Side-chain changes in a minibinder against ribosomal protein bS6

The binder covers a patch of beta sheet and an adjoining loop on small ribosomal subunit protein bS6 from Cyanophyceae. The sheet presents methionine, isoleucine and tyrosine residues alongside charged ones, and the loop offers an alanine, a tyrosine and exposed backbone. Nothing here has been measured, and all structures and effects on binding are computed predictions.

Target sequence: MTVKRLYETMYILRPDLPDQEADAAIAKYQDFLVQQEAEEITIQHRGRRRLAYDIKGHREGIYIQLNYSAIPTTIEALERSMRLADDVIRYMTIKLEPEAVEESAEDIPDAEAPIEEVDTVVE

Starting binder sequence: RSEFERLFEGSEGLTPEERRRFGKFLQFMPAEDMQREVRSVAGDDRLVDRVRRLARELFAEQGGDDDDLDKFLAWFERVVNQ

Here is the predicted structure of the unmutated complex.
């Protein structure tokens, strides 16, 4: 019933995680999205990168990007999971707006061919 | 390709989506990517001033920590003045 929308969540893992623990964390958040019925899930490992400024005492972090389709409660649950986790030092989700483009393109024949033209002609 | 270049192609007033993306960039991008962007505008005082104003606005709008804003601005000034 609720319309799913496209989101992008970027999160940063602590740089001191062994590779296996980092992989497990990535799998954990992917599985979380699956359990919350998110769709079209993609994951990009953006690598270990130096931070522009310290975050929670770290000068670098492991960047992971998630792209997915979900309802807003899914984002809330994902972010709560990340906020409570000890392995994530920062996260941020943005809504991607393809429906704004679809809304403009799909529903505004008013600009070109309003139905009222037919009514006028009948008269 | 550059987020700062996109900002200045729009001249005035970013769309809400552009503001969210730019705020994400300012709060989240790795140092090397952010440094490249900052250096692309460092020679133009008007653009540098624009970035300062947007950073203050966007950290406030998007729930950024004031400490993180201060750290970003200190880093930003250092890169601009190199």
């Amino acid at each position: 019933m609720t319309v799913k929308r496209l989101y992008e969540t970027m999160y940063i893992l602590r740089p001191d995680l062994p590779d296996q623990e980092a992989d497990a964390a990535i799998a954990k958040y992917q599985d979380f999205l699956v359990q919350q019925e998110a769709e079209e899930i993609t994951i990009q490992h953006r690598g270990r990168r130096r931070l522009a400024y310290d975050i929670k005492g770290h000068r670098e972090g492991i960047y992971i990007q998630l792209n997915y389709s979900a309802i807003p409660t899914t984002i809330e649950a994902l972010e709560r999971s990340m906020r409570l986790a000890d392995d994530v030092i920062r996260y941020m989700t943005i809504k991607l707006e393809p429906e704004a483009v679809e809304e403009s393109a799909e529903d505004i024949p008013d600009a070109e061919a309003p139905i009222e033209e037919v009514d006028t002609v009948v008269e | 390709r550059s987020e700062f270049e996109r900002l200045f192609e729009g001249s005035e007033g970013l769309t809400p989506e552009e503001r969210r993306r730019f705020g994400k960039f300012l709060q989240f991008m790795p140092a090397e990517d952010m440094q490249r962007e900052v250096r692309s505008v460092a020679g133009d005082d008007r653009l540098v001033d624009r970035v300062r104003r947007l950073a203050r606005e966007l950290f406030a709008e998007q729930g950024g920590d004031d400490d993180d804003l201060d750290k970003f601005l200190a880093w930003f000034e250092r890169v601009v003045n190199q």

In the starting complex, the binder's second helix lies across the sheet, with F28 set among target M10, I12, Y63, M92 and their neighbours. The following loop and third helix meet target R49 to A52, and the fifth helix reaches target A52, Y53 and R90. All mutations are in the binder, and each design is built from and compared with the working design, the best one up to that point.

The first design combines K24->M in the second helix with P30->T in the loop after it. K24 forms a salt bridge with target E8 and rests on target M92 and I94, while P30 lies against target R49 and Y63. The modelled interface improves greatly, and both mutations enter the working design. T30 keeps the proline's partners, whereas M24 gives up the salt bridge and adds target M10 and T93. The binder also shifts: its R20 reaches target I94, its R21 pairs with target E8, and its M29 makes a backbone hydrogen bond with target A52, while its A31 and D33 lose contacts. Fuller coverage of the hydrophobic sheet may explain the gain, although neither mutation is tested alone.

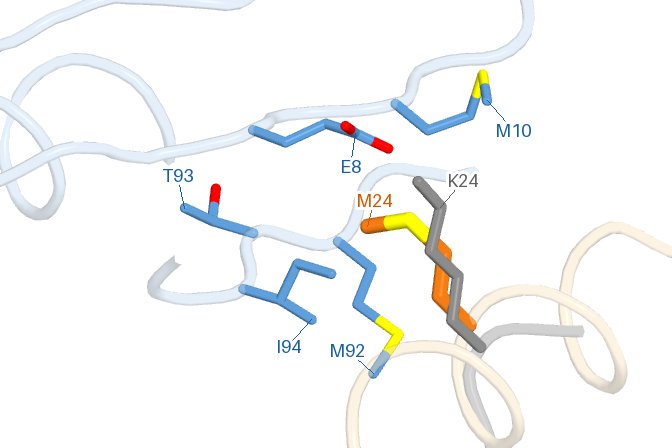
K24->M near target E8, M10, M92, T93 and I94, with the old side chain in gray, the new one in orange and target residues in blue. Each close-up shows one of several predicted models, with close polar atoms joined by dashes; a bond that most other predictions lack is treated as absent in the text.

The next design carries S11->A in a loop with no steady target contact, plus G23->F and Q27->T in the second helix. G23 only grazes target M92, and the Q27 backbone hydrogen-bonds to target R90. This combination is predicted to bind better and becomes the working design. F23 now rests on target M92, T27 keeps the hydrogen bond and adds packing against target R90, and A11 stays out of the interface. Binder R20 gains a hydrogen bond to the target T93 backbone, and binder Q62 leaves target M92. The added packing is a plausible cause, but the credit belongs to the set.

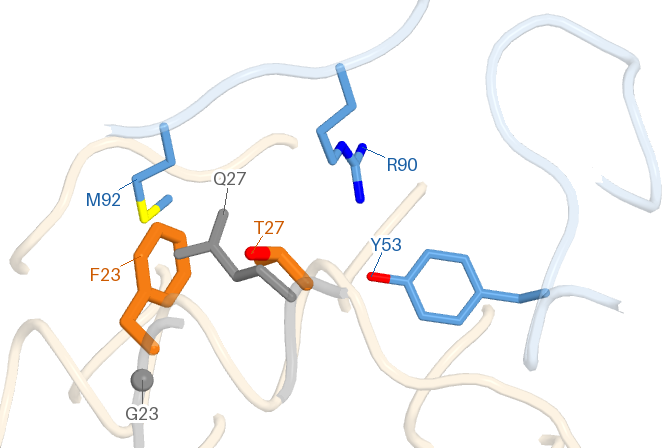
Q27->T and G23->F with target Y53, R90 and M92.

F23->A, M24->K and F25->L change consecutive positions in the second helix. F23 touches target M92, M24 covers target M10 and M92 to I94, and F25 has no lasting target partner. The result is computed to be highly unfavorable and is set aside. The binder can no longer be placed reliably, so its new contacts are unknown. Lost packing on the sheet may combine with a disturbance of the binder's own fold at position 25.

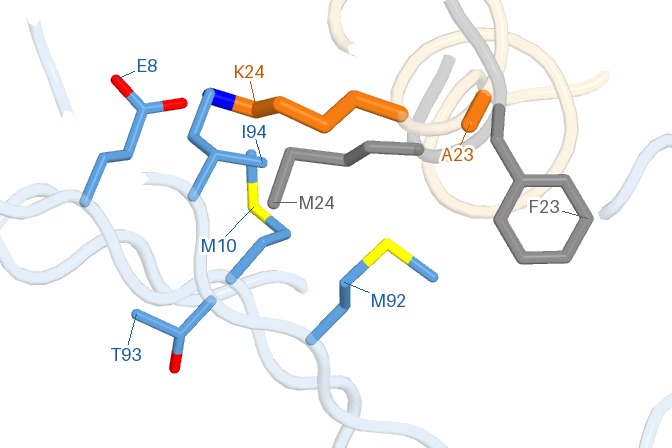
M24->K and F23->A, laid onto the earlier design's pose, with target E8, M10, M92, T93 and I94.

F23->G, M24->K and T27->Q restore the starting residues where F23 and M24 cover the patch around target M92 and T27 meets target R90. The modelled interface deteriorates sharply, and the working design stands. G23 hardly reaches target M92, and K24 regains target E8 but loses target M10 and T93, while Q27 retains the contacts with target R90. Because A11 and T30 are still present, they appear insufficient to sustain the earlier gains without the helix mutations.

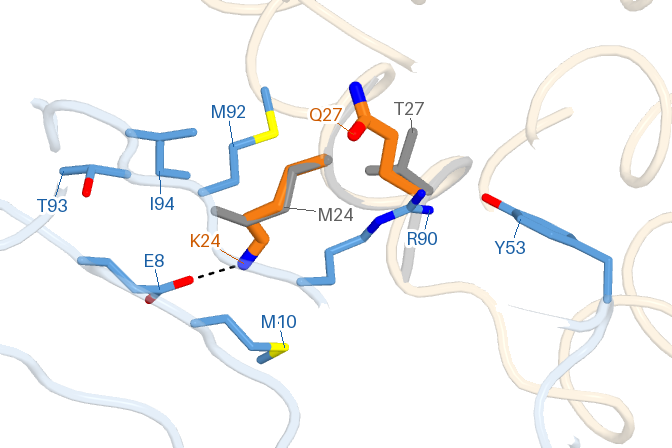
M24->K and T27->Q among target E8, M10, Y53, R90, M92 and I94.

D68->E lengthens an acidic side chain in the fifth helix that lies against target Y53 and forms a salt bridge with target R90. It is predicted to bind worse and is dropped. E68 keeps both interactions, although binder R21 loses its salt bridge to target E8. The local contacts do not explain the decline.

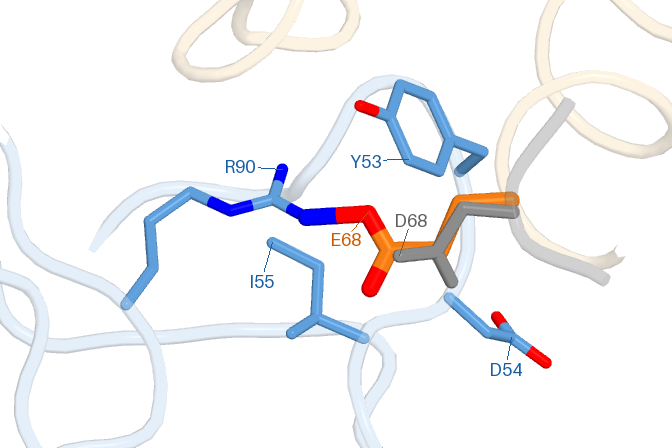
D68->E beside target Y53, D54, I55 and R90.

T30->M replaces the loop residue that sits against target R49 and Y63. The mutation is predicted to destabilize the complex substantially, so T30 stays. M30 touches the same partners, and binder M29 even gains contact with target Y53, leaving no obvious cause. One possibility is that this loop suits a compact residue, such as threonine or proline, more than a long, flexible one.

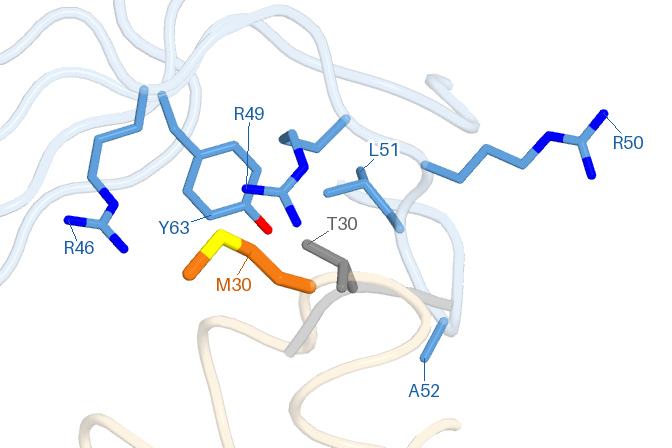
T30->M with target R46, R49 to A52, and Y63.

Another design pairs M24->R with D68->E, altering both the methionine on the patch around target M10 and M92 and the aspartate beside target Y53 and R90. Predicted binding is essentially unchanged, and the working design is retained. R24 forms a salt bridge with target E8 while lying against target M10, M92 and I94, and E68 keeps the aspartate's partners. Binder R20 and R21 lose their contacts with target I94 and E8, respectively. Since D68->E alone is computed to be unfavorable, arginine seems at least as suitable as methionine in this setting. Both reach target M10, which lysine does not, suggesting that coverage matters more than charge at position 24.

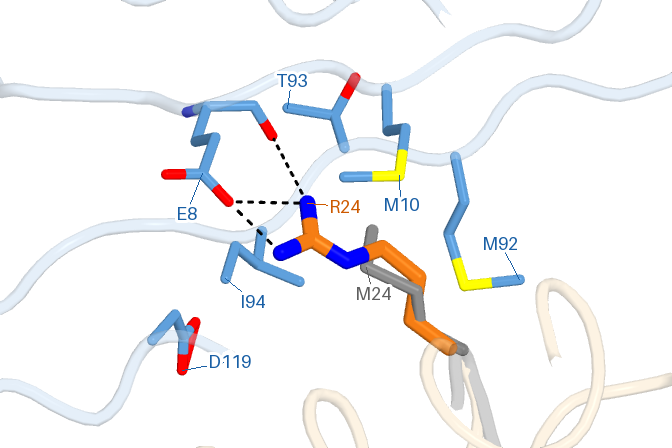
M24->R with target E8, M10, M92, T93, I94 and D119.

L26->I, A31->W and D68->W fall in the second, third and fifth helices. The L26 backbone hydrogen-bonds to target Y53, A31 touches target R50 and bonds to its backbone, and D68 pairs with target R90. The modelled interface deteriorates, and none of the mutations is kept. I26 loses the hydrogen bond, W31 finds no new partner, and W68 lies against target Y53 and R90, with binder D66 taking over the salt bridge. Contacts with target T93 are also lost, as is that between binder W75 and target A52. The added bulk may unsettle the fit, but no single mutation can be blamed.

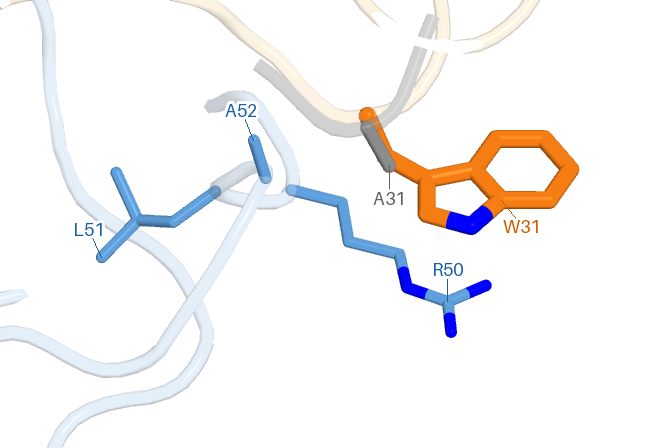
A31->W beside target R50, L51 and A52.

F28->A, T30->A and K71->L come next. F28 sits among target M10 to I12, Y63 and R90 to M92, T30 meets target R49 and Y63, and K71 in the fifth helix leans on target Y53. This design is predicted to bind far worse and is discarded. No dependable bound arrangement emerges. Removing the central aromatic ring is a likely contributor, though its effect is not isolated.

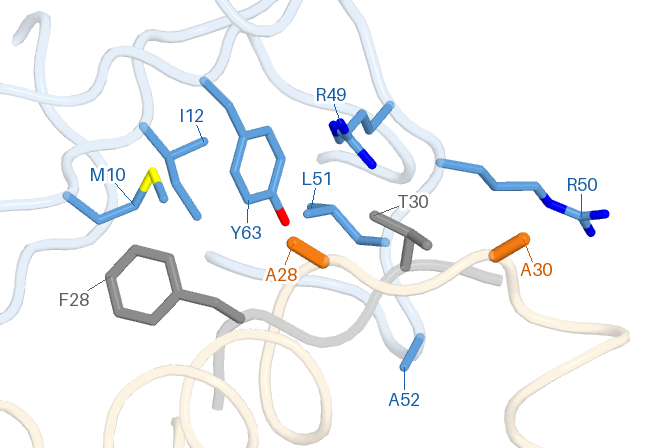
F28->A and T30->A with target M10, I12, R49 to A52, and Y63.

L26->G removes the side chain from a second-helix residue whose backbone bonds to target Y53. The change is computed to be strongly unfavorable, and leucine remains. The binder's position on the target becomes uncertain. Glycine could in principle make the same backbone bond, so the loss probably reflects a more flexible helix or poorer packing within the binder.

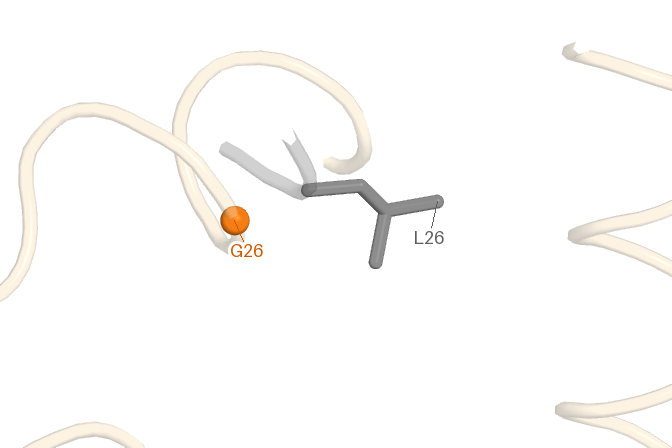
L26->G laid onto the earlier design's pose, with no target residue near enough to draw.

E17->Y, F59->A and K71->Q are made together. E17 in the second helix lies near the like charge of target E97, F59 in the fourth helix brushes target Y53, and K71 rests on that same tyrosine. A large deterioration of the modelled interface follows, and the set is rejected. Without a trustworthy placement, the cause is unclear. Any relief of charge repulsion may be outweighed by lost support around target Y53 or by a cavity in the binder.

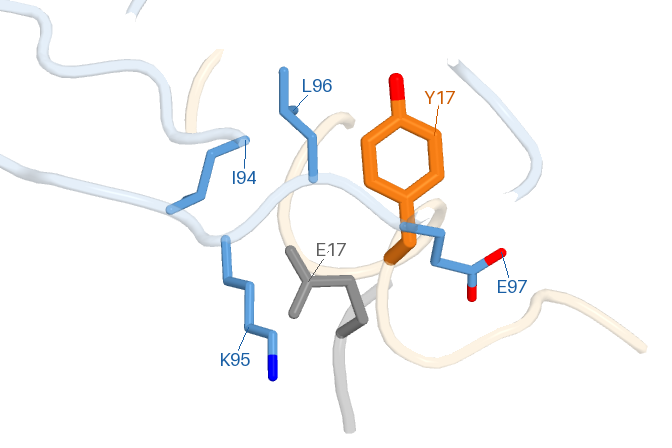
E17->Y near target I94, K95, L96 and E97.

F28->E, D68->L and W75->F alter the ring on the target sheet, the acidic partner of target R90, and a fifth-helix tryptophan that touches target A52. Together they are predicted to destabilize the complex severely and are not carried forward. The new contacts cannot be assigned with confidence. Burying a carboxylate among hydrophobic residues is generally costly, and leucine cannot form the salt bridge, so either could contribute.

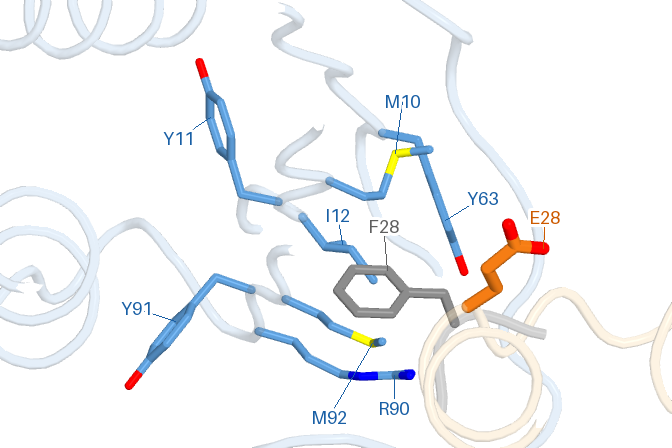
F28->E among target M10 to I12, Y63 and R90 to M92.

W75->A, on its own, shortens the side chain that rests against target A52. The mutation is computed to be favorable and joins the working design. A75 only skims target A52 and Y53, and binder R21 loses its salt bridge with target E8, which therefore appears dispensable. No new interaction accounts for the gain, though a smaller residue might let the fifth helix settle more easily beside the target loop.

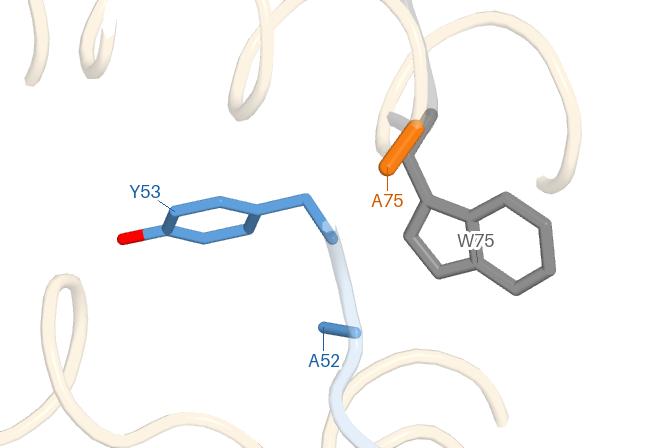
W75->A next to target A52 and Y53.

L26->I, now alone, changes the branching of the residue whose backbone bonds to target Y53. The modelled interface is about as good as before, and the working design keeps leucine. Here I26 preserves the hydrogen bond, and binder M29 gains packing against target A52. Set beside the glycine result, this suggests that the position needs hydrophobic bulk but allows some variation in shape.

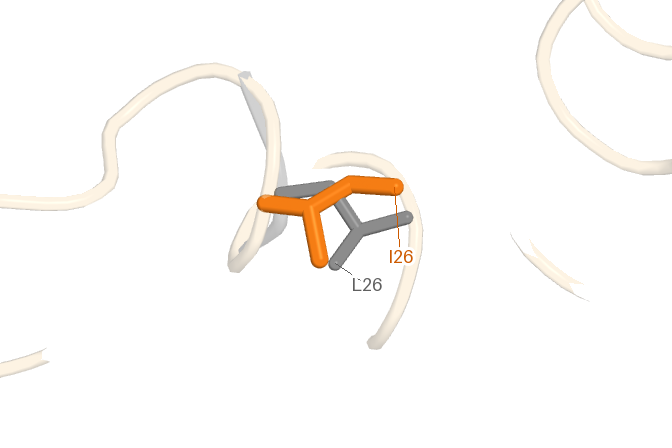
L26->I, with no target residue close enough to be shown.

F28->D, F59->T and F72->L each replace a phenylalanine. F28 occupies the sheet around target M10, I12 and Y63, while F59 lightly touches target Y53 and F72 presses against it from the fifth helix. Predicted binding is much worse, and the phenylalanines are retained. The complex has no well-defined geometry. A charge on the hydrophobic sheet is again a plausible cause, but it cannot be separated from the loss of the other rings.

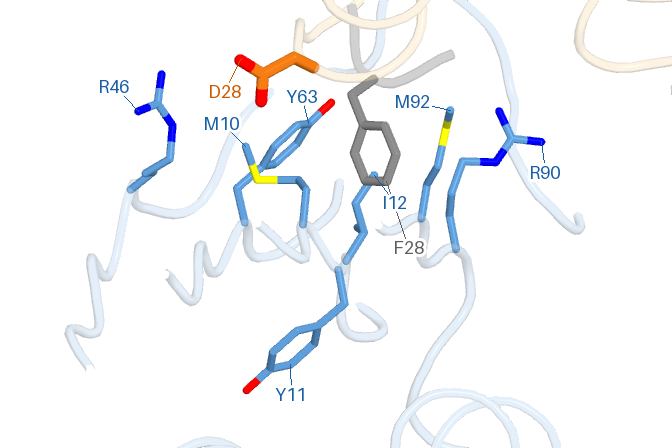
F28->D laid onto the earlier design's pose, with target M10 to I12, R46, Y63, R90 and M92.

M29->I puts a branched side chain on the loop residue that shares a backbone hydrogen bond with target A52. The computed effect is neutral, and methionine stays. I29 keeps the bond and adds contact with target Y53, while binder T27 gains target Y53 and M92 and binder K71 reaches target D54. These additions bring no predicted benefit, perhaps because the position contributes mainly through its backbone.

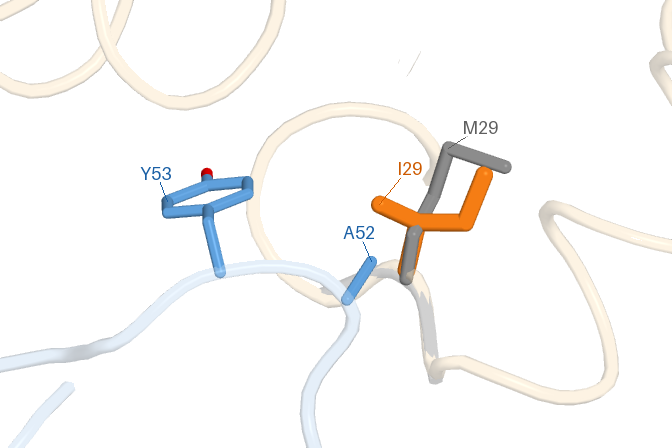
M29->I beside target A52 and Y53.

L26->V, E32->K and K71->I form another combination. L26 bonds through its backbone to target Y53, E32 in the third helix is in marginal contact with target R49, and K71 lies on target Y53. The modelled interface deteriorates markedly, leaving the working design as it is. V26 and I71 preserve their contacts, and K32 has no steady partner, so the contacts explain little. A positive charge near target R49 may be repelled, and valine and isoleucine may support their helices less well.

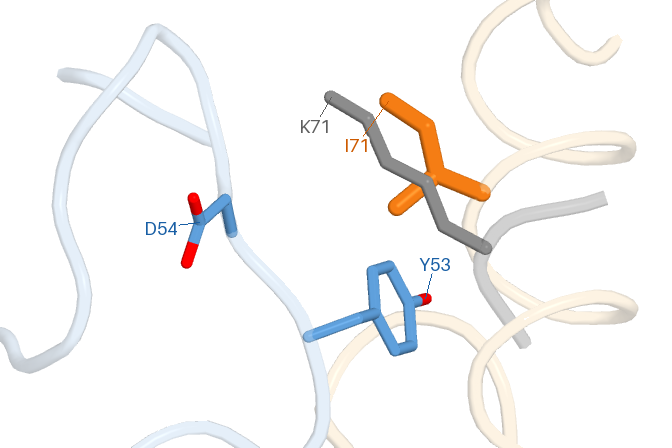
K71->I with target Y53 and D54.

The best design overall is the one produced by W75->A, which also carries S11->A, G23->F, K24->M, Q27->T and P30->T. It is predicted to bind far better than the starting binder, and its interface is modelled with confidence.

Final binder sequence: RSEFERLFEGAEGLTPEERRRFFMFLTFMTAEDMQREVRSVAGDDRLVDRVRRLARELFAEQGGDDDDLDKFLAAFERVVNQ

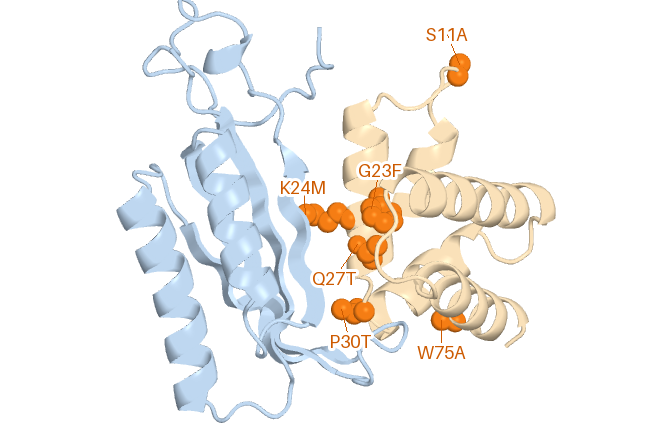
The whole final complex, with the target in pale blue, the binder in pale orange and side chains that differ from the start as orange spheres.

Against this target, the predictions favor a helix that covers the hydrophobic sheet around target M10, I12, Y63, M92 and I94. Binder F28 is at the center, supported by a long side chain at position 24 that reaches target M10, either methionine or apparently arginine. Binder F23 and T27, introduced together, extend the packing over target M92 and R90. Backbone hydrogen bonds from binder positions 26 to 29 and 31 hold target Y53, R90, Y63, A52 and R50, and this stretch does best with leucine or isoleucine at 26, methionine or isoleucine at 29, and a compact residue such as threonine at 30. In the binder's fifth helix, the favored arrangement has aspartate at 68 facing target R90, K71 and F72 against target Y53, and alanine in place of tryptophan at 75.

The predictions argue directly against glycine at binder position 26, methionine at 30 and, less strongly, glutamate at 68. With the caution that the evidence comes from combined mutations, they also disfavor a small or acidic residue at 28, lysine at 24, and replacement of the binder side chains that surround target Y53.